The starting design is a 91-residue helical minibinder set against a dinitrogenase iron-molybdenum cofactor biosynthesis domain-containing protein from Methanobacteriales.

Target: MTIIGIPTLDKRGLLADISMHFGKTPYFTLIKYEDNEIKDIEVIEIFGKHSGGSKTPAEIIMNSKADILICGNLGSKAVSMLSDGEMEIFSGASGKVKDVLKEWKVGNLTVADENSCNENDC

Starting binder: QLHISKEELKILVDELEDFAEKAVEADDSKMLTKGAKYYANIAEKSGDALVAEIYHLLFKAYGVAFLEKSPEFKKAFDEFEAKKDKIVAAQ

This is the structural model for those sequences.
Amino acid sequence: MTIIGIPTLDKRGLLADISMHFGKTPYFTLIKYEDNEIKDIEVIEIFGKHSGGSKTPAEIIMNSKADILICGNLGSKAVSMLSDGEMEIFSGASGKVKDVLKEWKVGNLTVADENSCNENDC
Amino acid sequence: QLHISKEELKILVDELEDFAEKAVEADDSKMLTKGAKYYANIAEKSGDALVAEIYHLLFKAYGVAFLEKSPEFKKAFDEFEAKKDKIVAAQ
Repeated sequence: MTIIGIPTLDKRGLLADISMHFGKTPYFTLIKYEDNEIKDIEVIEIFGKHSGGSKTPAEIIMNSKADILICGNLGSKAVSMLSDGEMEIFSGASGKVKDVLKEWKVGNLTVADENSCNENDC
Repeated sequence: QLHISKEELKILVDELEDFAEKAVEADDSKMLTKGAKYYANIAEKSGDALVAEIYHLLFKAYGVAFLEKSPEFKKAFDEFEAKKDKIVAAQ
């Protein structure tokens, strides 16, 4: 089982729009993937009444058991922090969760690493 | 053991996805609830575990927000799960 985390602007599941701003994302949509098929979906609200208001999106996704993060843009500092957690990171995603999963499955997304961004990308 | 072809499965998935997308885009929990009941009955009559599993999953994947905000949808979804589990166990 592979758990994929995606920053999203809303809770619409497969129709949720990707958040292009990782650091201010209001939600993560988590997809449980097994045998090359979706098996479950969950939504984490970042700024809900029980968040405490102090946890960052990076802290939340690192504690979520996600194995993969798929995002639009991600700064090199965020890549470095998340890479220490053994999470695989893909960038260059846009559109809806449904479309992003399709692009990931066919290998059309770029693996992000510490050298793929400069300090002004995000 | 599979009871339908990959092509037949794609047609069923496309039909359900079109329905679910329309309900979610309209923020229409009543439409989604009726859909969950309707497609659960189709899956039950088919007796096909793969159809039941995929239909149930798609209602979760499109309707996740409605599980929190619509008791009616949650009830229909849980009833669908129970029917799916019976079909799977009978396989």

The binder's first helix lies against the target's loop residues Arg12 and Leu15 and forms salt bridges with target Lys98. Its third helix meets target Lys11, Leu14, Leu15 and Lys98 and runs along the strand spanning Ile38 to Val43. All structures and binding effects here are computed and still need experimental confirmation. Each mutant is compared with the baseline, the best design up to that point.

## Positions 21 and 25

How does E21L/E25V fare? It is far less likely to bind, by the model, and has no reliable placement. Binder Glu21 lay against target Leu15 and paired with Lys98, while Glu25 only grazed Leu15. Removing acids near a lysine may be costly, but the two mutations cannot be separated here.

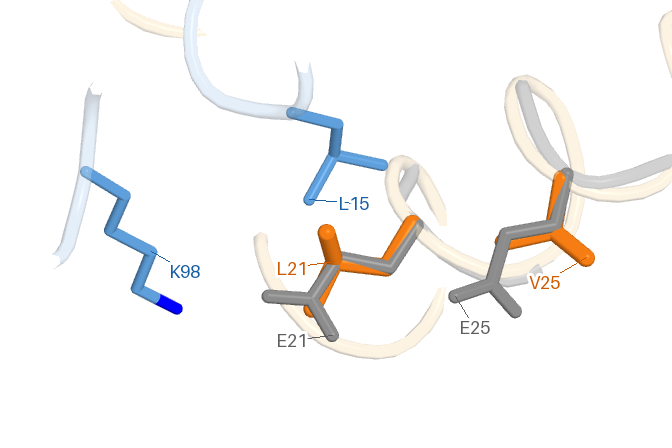
E21L/E25V overlaid on the earlier pose near target Leu15 and Lys98, with old side chains gray, new ones orange and target residues blue. These views use one predicted model apiece and draw its polar contacts as dashes; the text counts only contacts that most of the models share.

## Positions 60 and 65

What does K60Q/A65Y do? The predicted effect is strongly negative, and the pose becomes uncertain. Neutral glutamine cannot reproduce binder Lys60's salt bridge with target Asp40, and tyrosine adds much bulk where Ala65 met target Lys11. Either could be responsible.

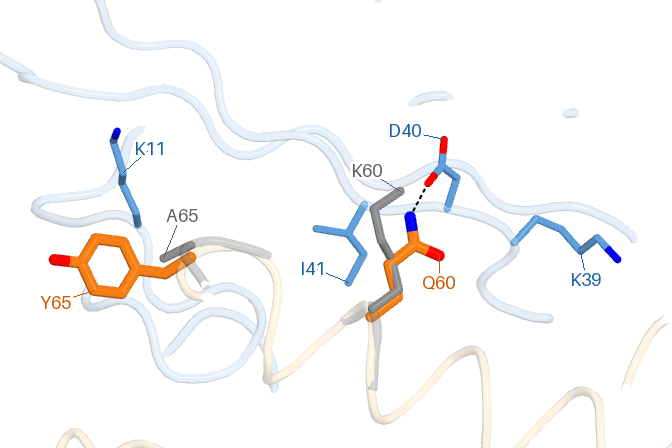
K60Q/A65Y with target Lys11, Lys39, Asp40 and Ile41.

## Position 68

What follows from E68M? The mutant ranks far lower and cannot be placed with confidence. Binder Glu68 formed a salt bridge with target Lys11. Methionine is similarly long but uncharged, suggesting that the charge matters.

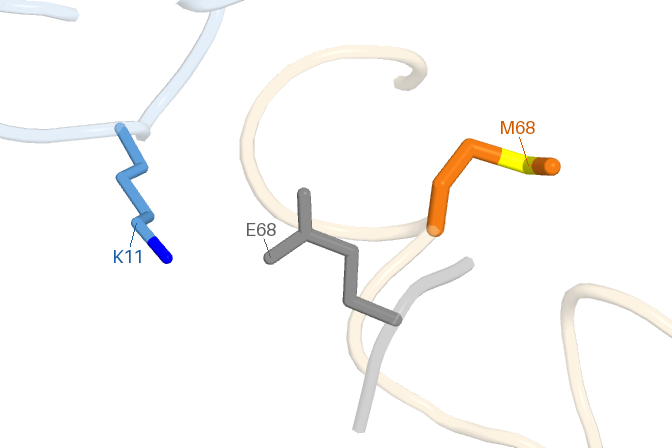
E68M overlaid on the earlier pose beside target Lys11.

## Positions 1 and 67

How does Q1N/L67I compare? It comes out behind in the prediction, with no dependable pose. Neither binder Gln1, in a loop, nor Leu67, in the third helix, had a lasting target contact, so the interface offers no explanation.

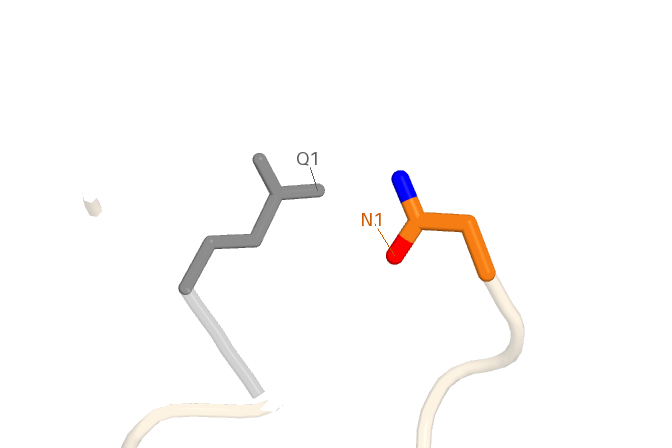
Q1N overlaid on the earlier pose, with no target residue close enough to draw.

## Positions 62 and 68

Where does Y62F/E68Q land? It ranks much lower, and its placement is unclear. Binder Tyr62 rested on target Leu14 and Leu15 and hydrogen-bonded to Lys98. Phenylalanine lacks the hydroxyl for that bond, and Gln68 lacks the charge that paired with target Lys11. Both losses may contribute.

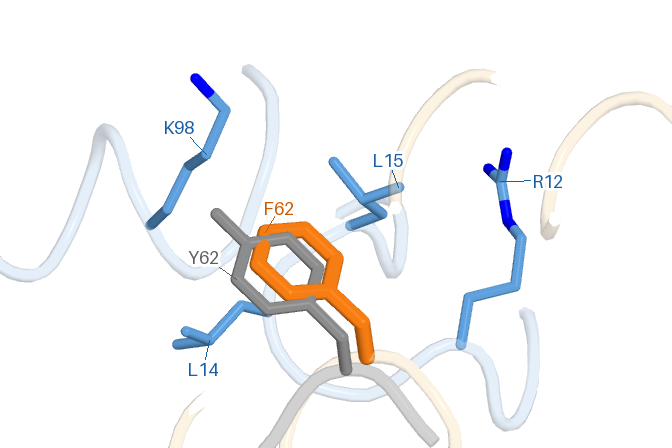
Y62F with target Arg12, Leu14, Leu15 and Lys98.

## Position 65

What is the effect of A65D? The predicted effect is strongly positive, and this mutant becomes the baseline. Like the alanine before it, binder Asp65 lies against target Lys11. No salt bridge appears in this model, but a negative charge beside the lysine plausibly explains the gain.

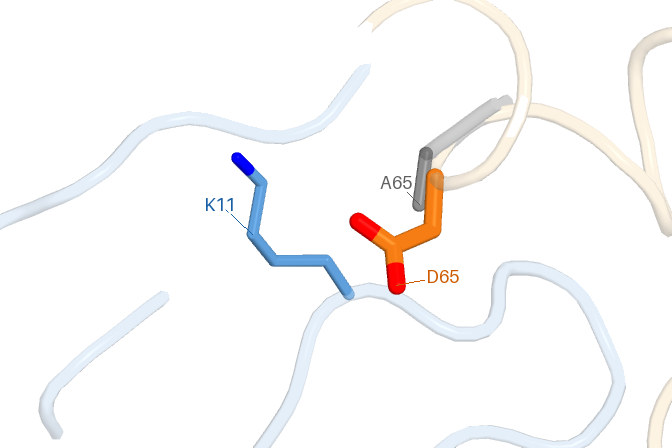
A65D beside target Lys11.

## Position 60

How does K60R fare? It ranks lower. Binder Arg60 keeps the lysine's salt bridge with target Asp40, presses against that residue and adds a hydrogen bond to the Ile41 backbone. These extra contacts do not explain the decline.

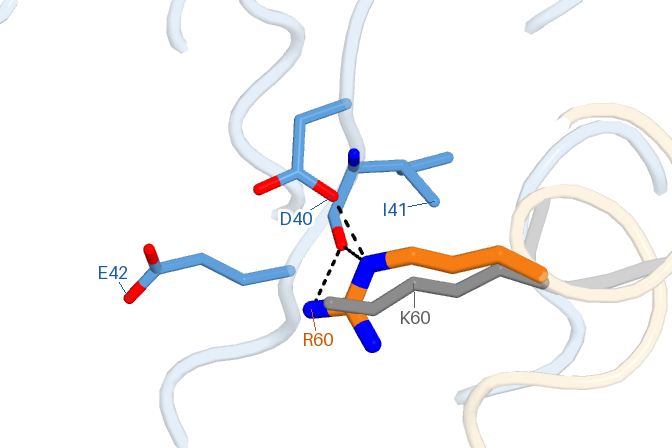
K60R with target Asp40, Ile41 and Glu42.

## Positions 17 and 62

What happens with E17R/Y62L? The mutant falls far behind in the prediction and has no trustworthy pose. Binder Glu17 and Tyr62 both engaged target Lys98. Arginine could repel that lysine, while leucine gives up both the hydroxyl and the ring that covered target Leu14 and Leu15.

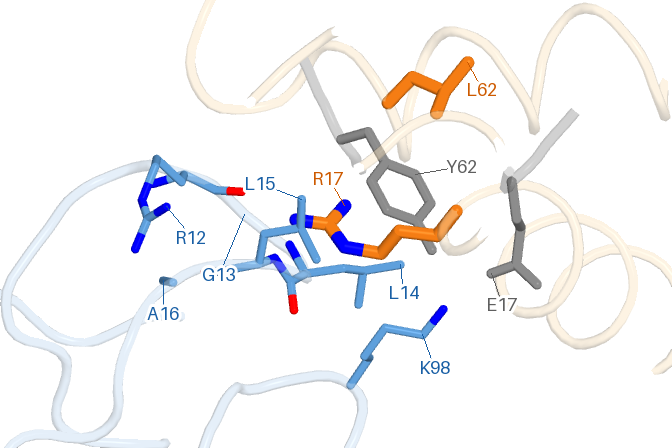
E17R/Y62L overlaid on the earlier pose near target Leu14, Leu15 and Lys98.

## Positions 17 and 60

And E17N/K60R? It is much less likely to bind, by the model. Binder Arg60 again engages target Asp40 and Ile41, but Asn17 makes no lasting contact, and both the Glu17 salt bridge and the Tyr62 hydrogen bond to target Lys98 are gone. K60R alone cost less, which implicates E17N.

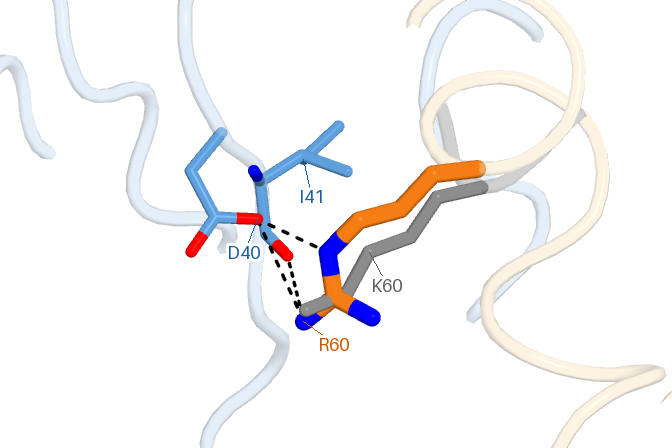
K60R with target Asp40 and Ile41.

## Position 17

What does E17M do? Its predicted effect is large and negative. Binder Met17 has no stable hold on the target, so the salt bridge with target Lys98 is lost, and Tyr62 again loses its hydrogen bond. Glu17 may help position the lysine for the tyrosine.

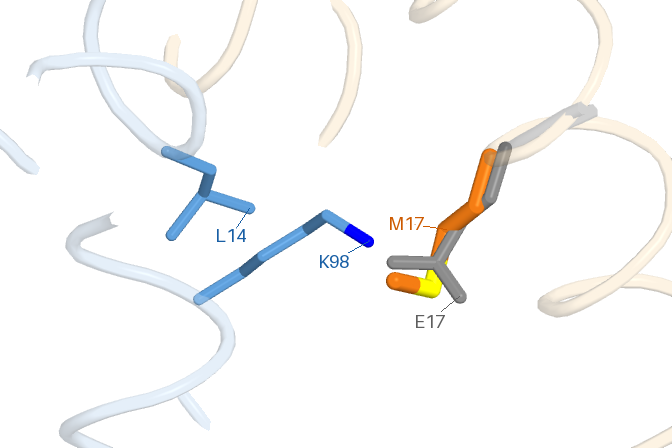
E17M with target Leu14 and Lys98.

## Positions 25 and 50

How does E25L/L50K compare? It comes out ahead in the prediction, and both mutations are carried forward. Binder Leu25 settles against target Leu15, which the glutamate only brushed. Lys50 just reaches target Glu37, whereas Leu50 had no regular contact. The new hydrophobic pairing is a plausible cause, though neither mutation is tested alone.

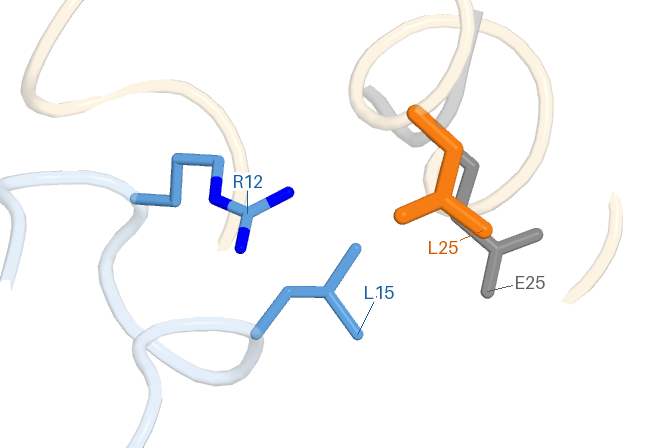
E25L with target Arg12 and Leu15.

## Position 60 again

What does K60R do on this baseline? Once more it ranks lower. Binder Arg60 retains the salt bridge with target Asp40 and adds the same close contact and Ile41 backbone hydrogen bond as before. The preference for lysine is consistent but unexplained.

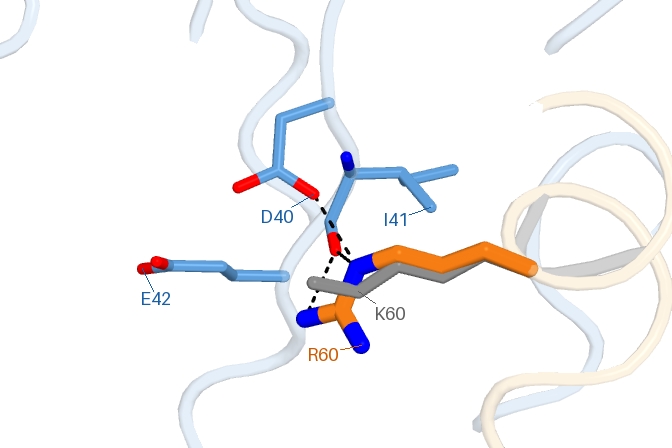
K60R beside target Asp40, Ile41 and Glu42.

## Position 21

How does E21L fare alone? It is far less likely to bind, by the model. Binder Leu21 touches target Leu15 just as glutamate did, but Val24 loses contact with target Arg12. Glu21 shows no salt bridge in this baseline, yet its charge near target Lys98 may still matter.

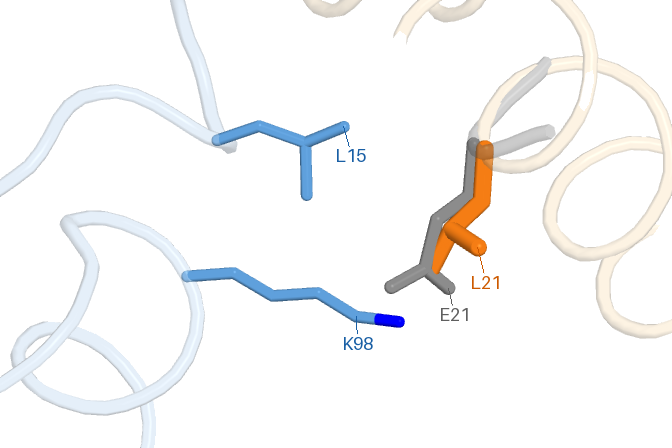
E21L with target Leu15 and Lys98.

## Position 65 again

What follows from D65V? The mutant ranks far lower. In this baseline, binder Asp65 both touches target Lys11 and forms a salt bridge with it. Valine keeps only the touch, supporting the idea that aspartate's advantage over alanine is its charge.

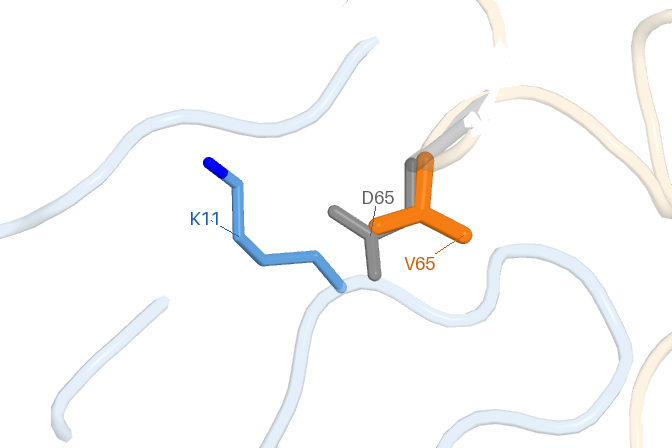
D65V beside target Lys11.

## Position 64

What is the effect of V64I? The predicted effect is positive, making this the new baseline. Binder Val64 reached only target Val43, whereas Ile64 also meets Ile41 and Glu42. Binder Lys60 gains contact with Ile41, although Val24 leaves target Arg12. The extra carbon seems to improve the fit along the strand.

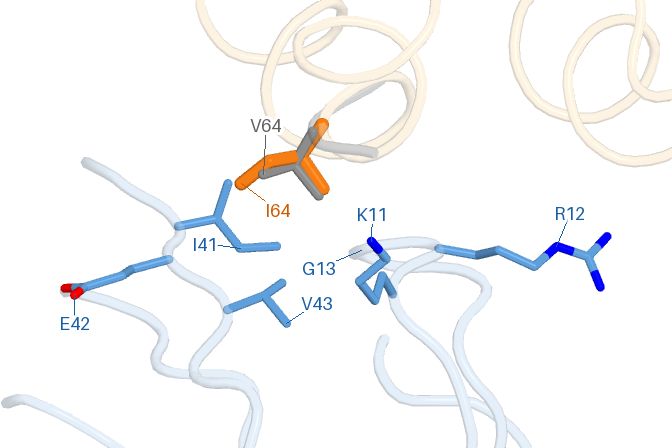
V64I with target Ile41, Glu42, Val43 and the loop from Lys11 to Gly13.

## Positions 19 and 57

Where does F19Y/L57V land? It ranks higher, and both mutations stay. Binder position 19 has no lasting target contact with either ring, and Val57 lies against target Ile38 and Lys39 as leucine did. Binder Asp65 even loses its salt bridge with target Lys11, so the contacts do not account for the gain.

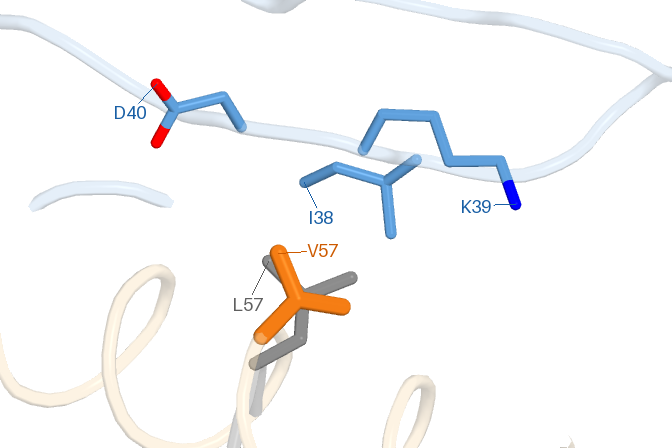
L57V with target Ile38, Lys39 and Asp40.

## Position 50

What does K50E do? The prediction is essentially unchanged, and the baseline keeps lysine. Binder Lys50 now pairs with target Glu37 but sits near the like-charged Lys39, while Glu50 sits near the like-charged Glu37. With both charges on this part of the target, neither choice seems to have an advantage.

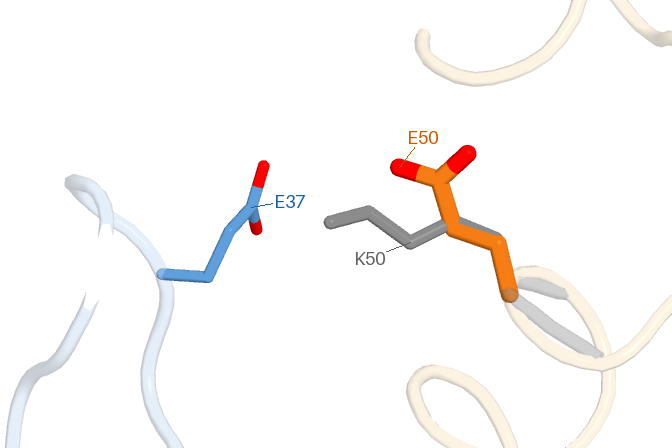
K50E beside target Glu37.

## Positions 57 and 68

How does V57R/E68R fare? It comes out far behind in the prediction. Binder Arg57 gains a salt bridge with target Glu37, but loses valine's contact with Ile38 and lies against the positive Lys39. Arg68 replaces the salt bridge to target Lys11 with a meeting of like charges. Repulsion at either site could contribute.

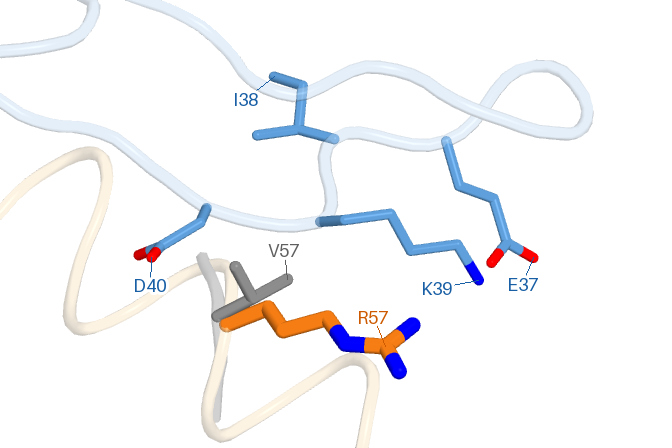
V57R with target Glu37, Ile38, Lys39 and Asp40.

The best design overall combines F19Y/E25L/L50K/L57V/V64I/A65D. It ranks far higher than the start, and its interface is predicted with confidence.

Final binder: QLHISKEELKILVDELEDYAEKAVLADDSKMLTKGAKYYANIAEKSGDAKVAEIYHVLFKAYGIDFLEKSPEFKKAFDEFEAKKDKIVAAQ

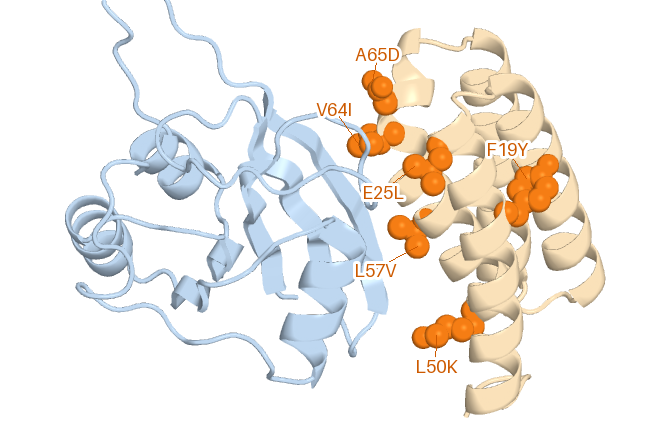
The final complex, with the target pale blue, the binder pale orange and side chains that differ from the start as orange spheres.

The predictions favor acidic side chains facing the target's Lys11 and Lys98. Binder Asp65 and Glu68 suit Lys11, while Glu21 and the Tyr62 hydroxyl engage Lys98. Glu17 also appears important, although it is not among the final model's contacts. Every mutant that removes one of these acids ranks far lower, so neutral or positive replacements are best avoided.

The favored hydrophobic contacts cover target Leu14 and Leu15 with binder Val24, Leu25, Ala61 and Tyr62, and Ala61 adds a backbone hydrogen bond to Leu14. Along the target's strand, the predictions prefer isoleucine to valine at binder position 64 and lysine to arginine at 60, opposite target Asp40. Valine at 57 suits target Ile38 and Lys39, though its own contribution is not isolated, and position 50 accepts either charge.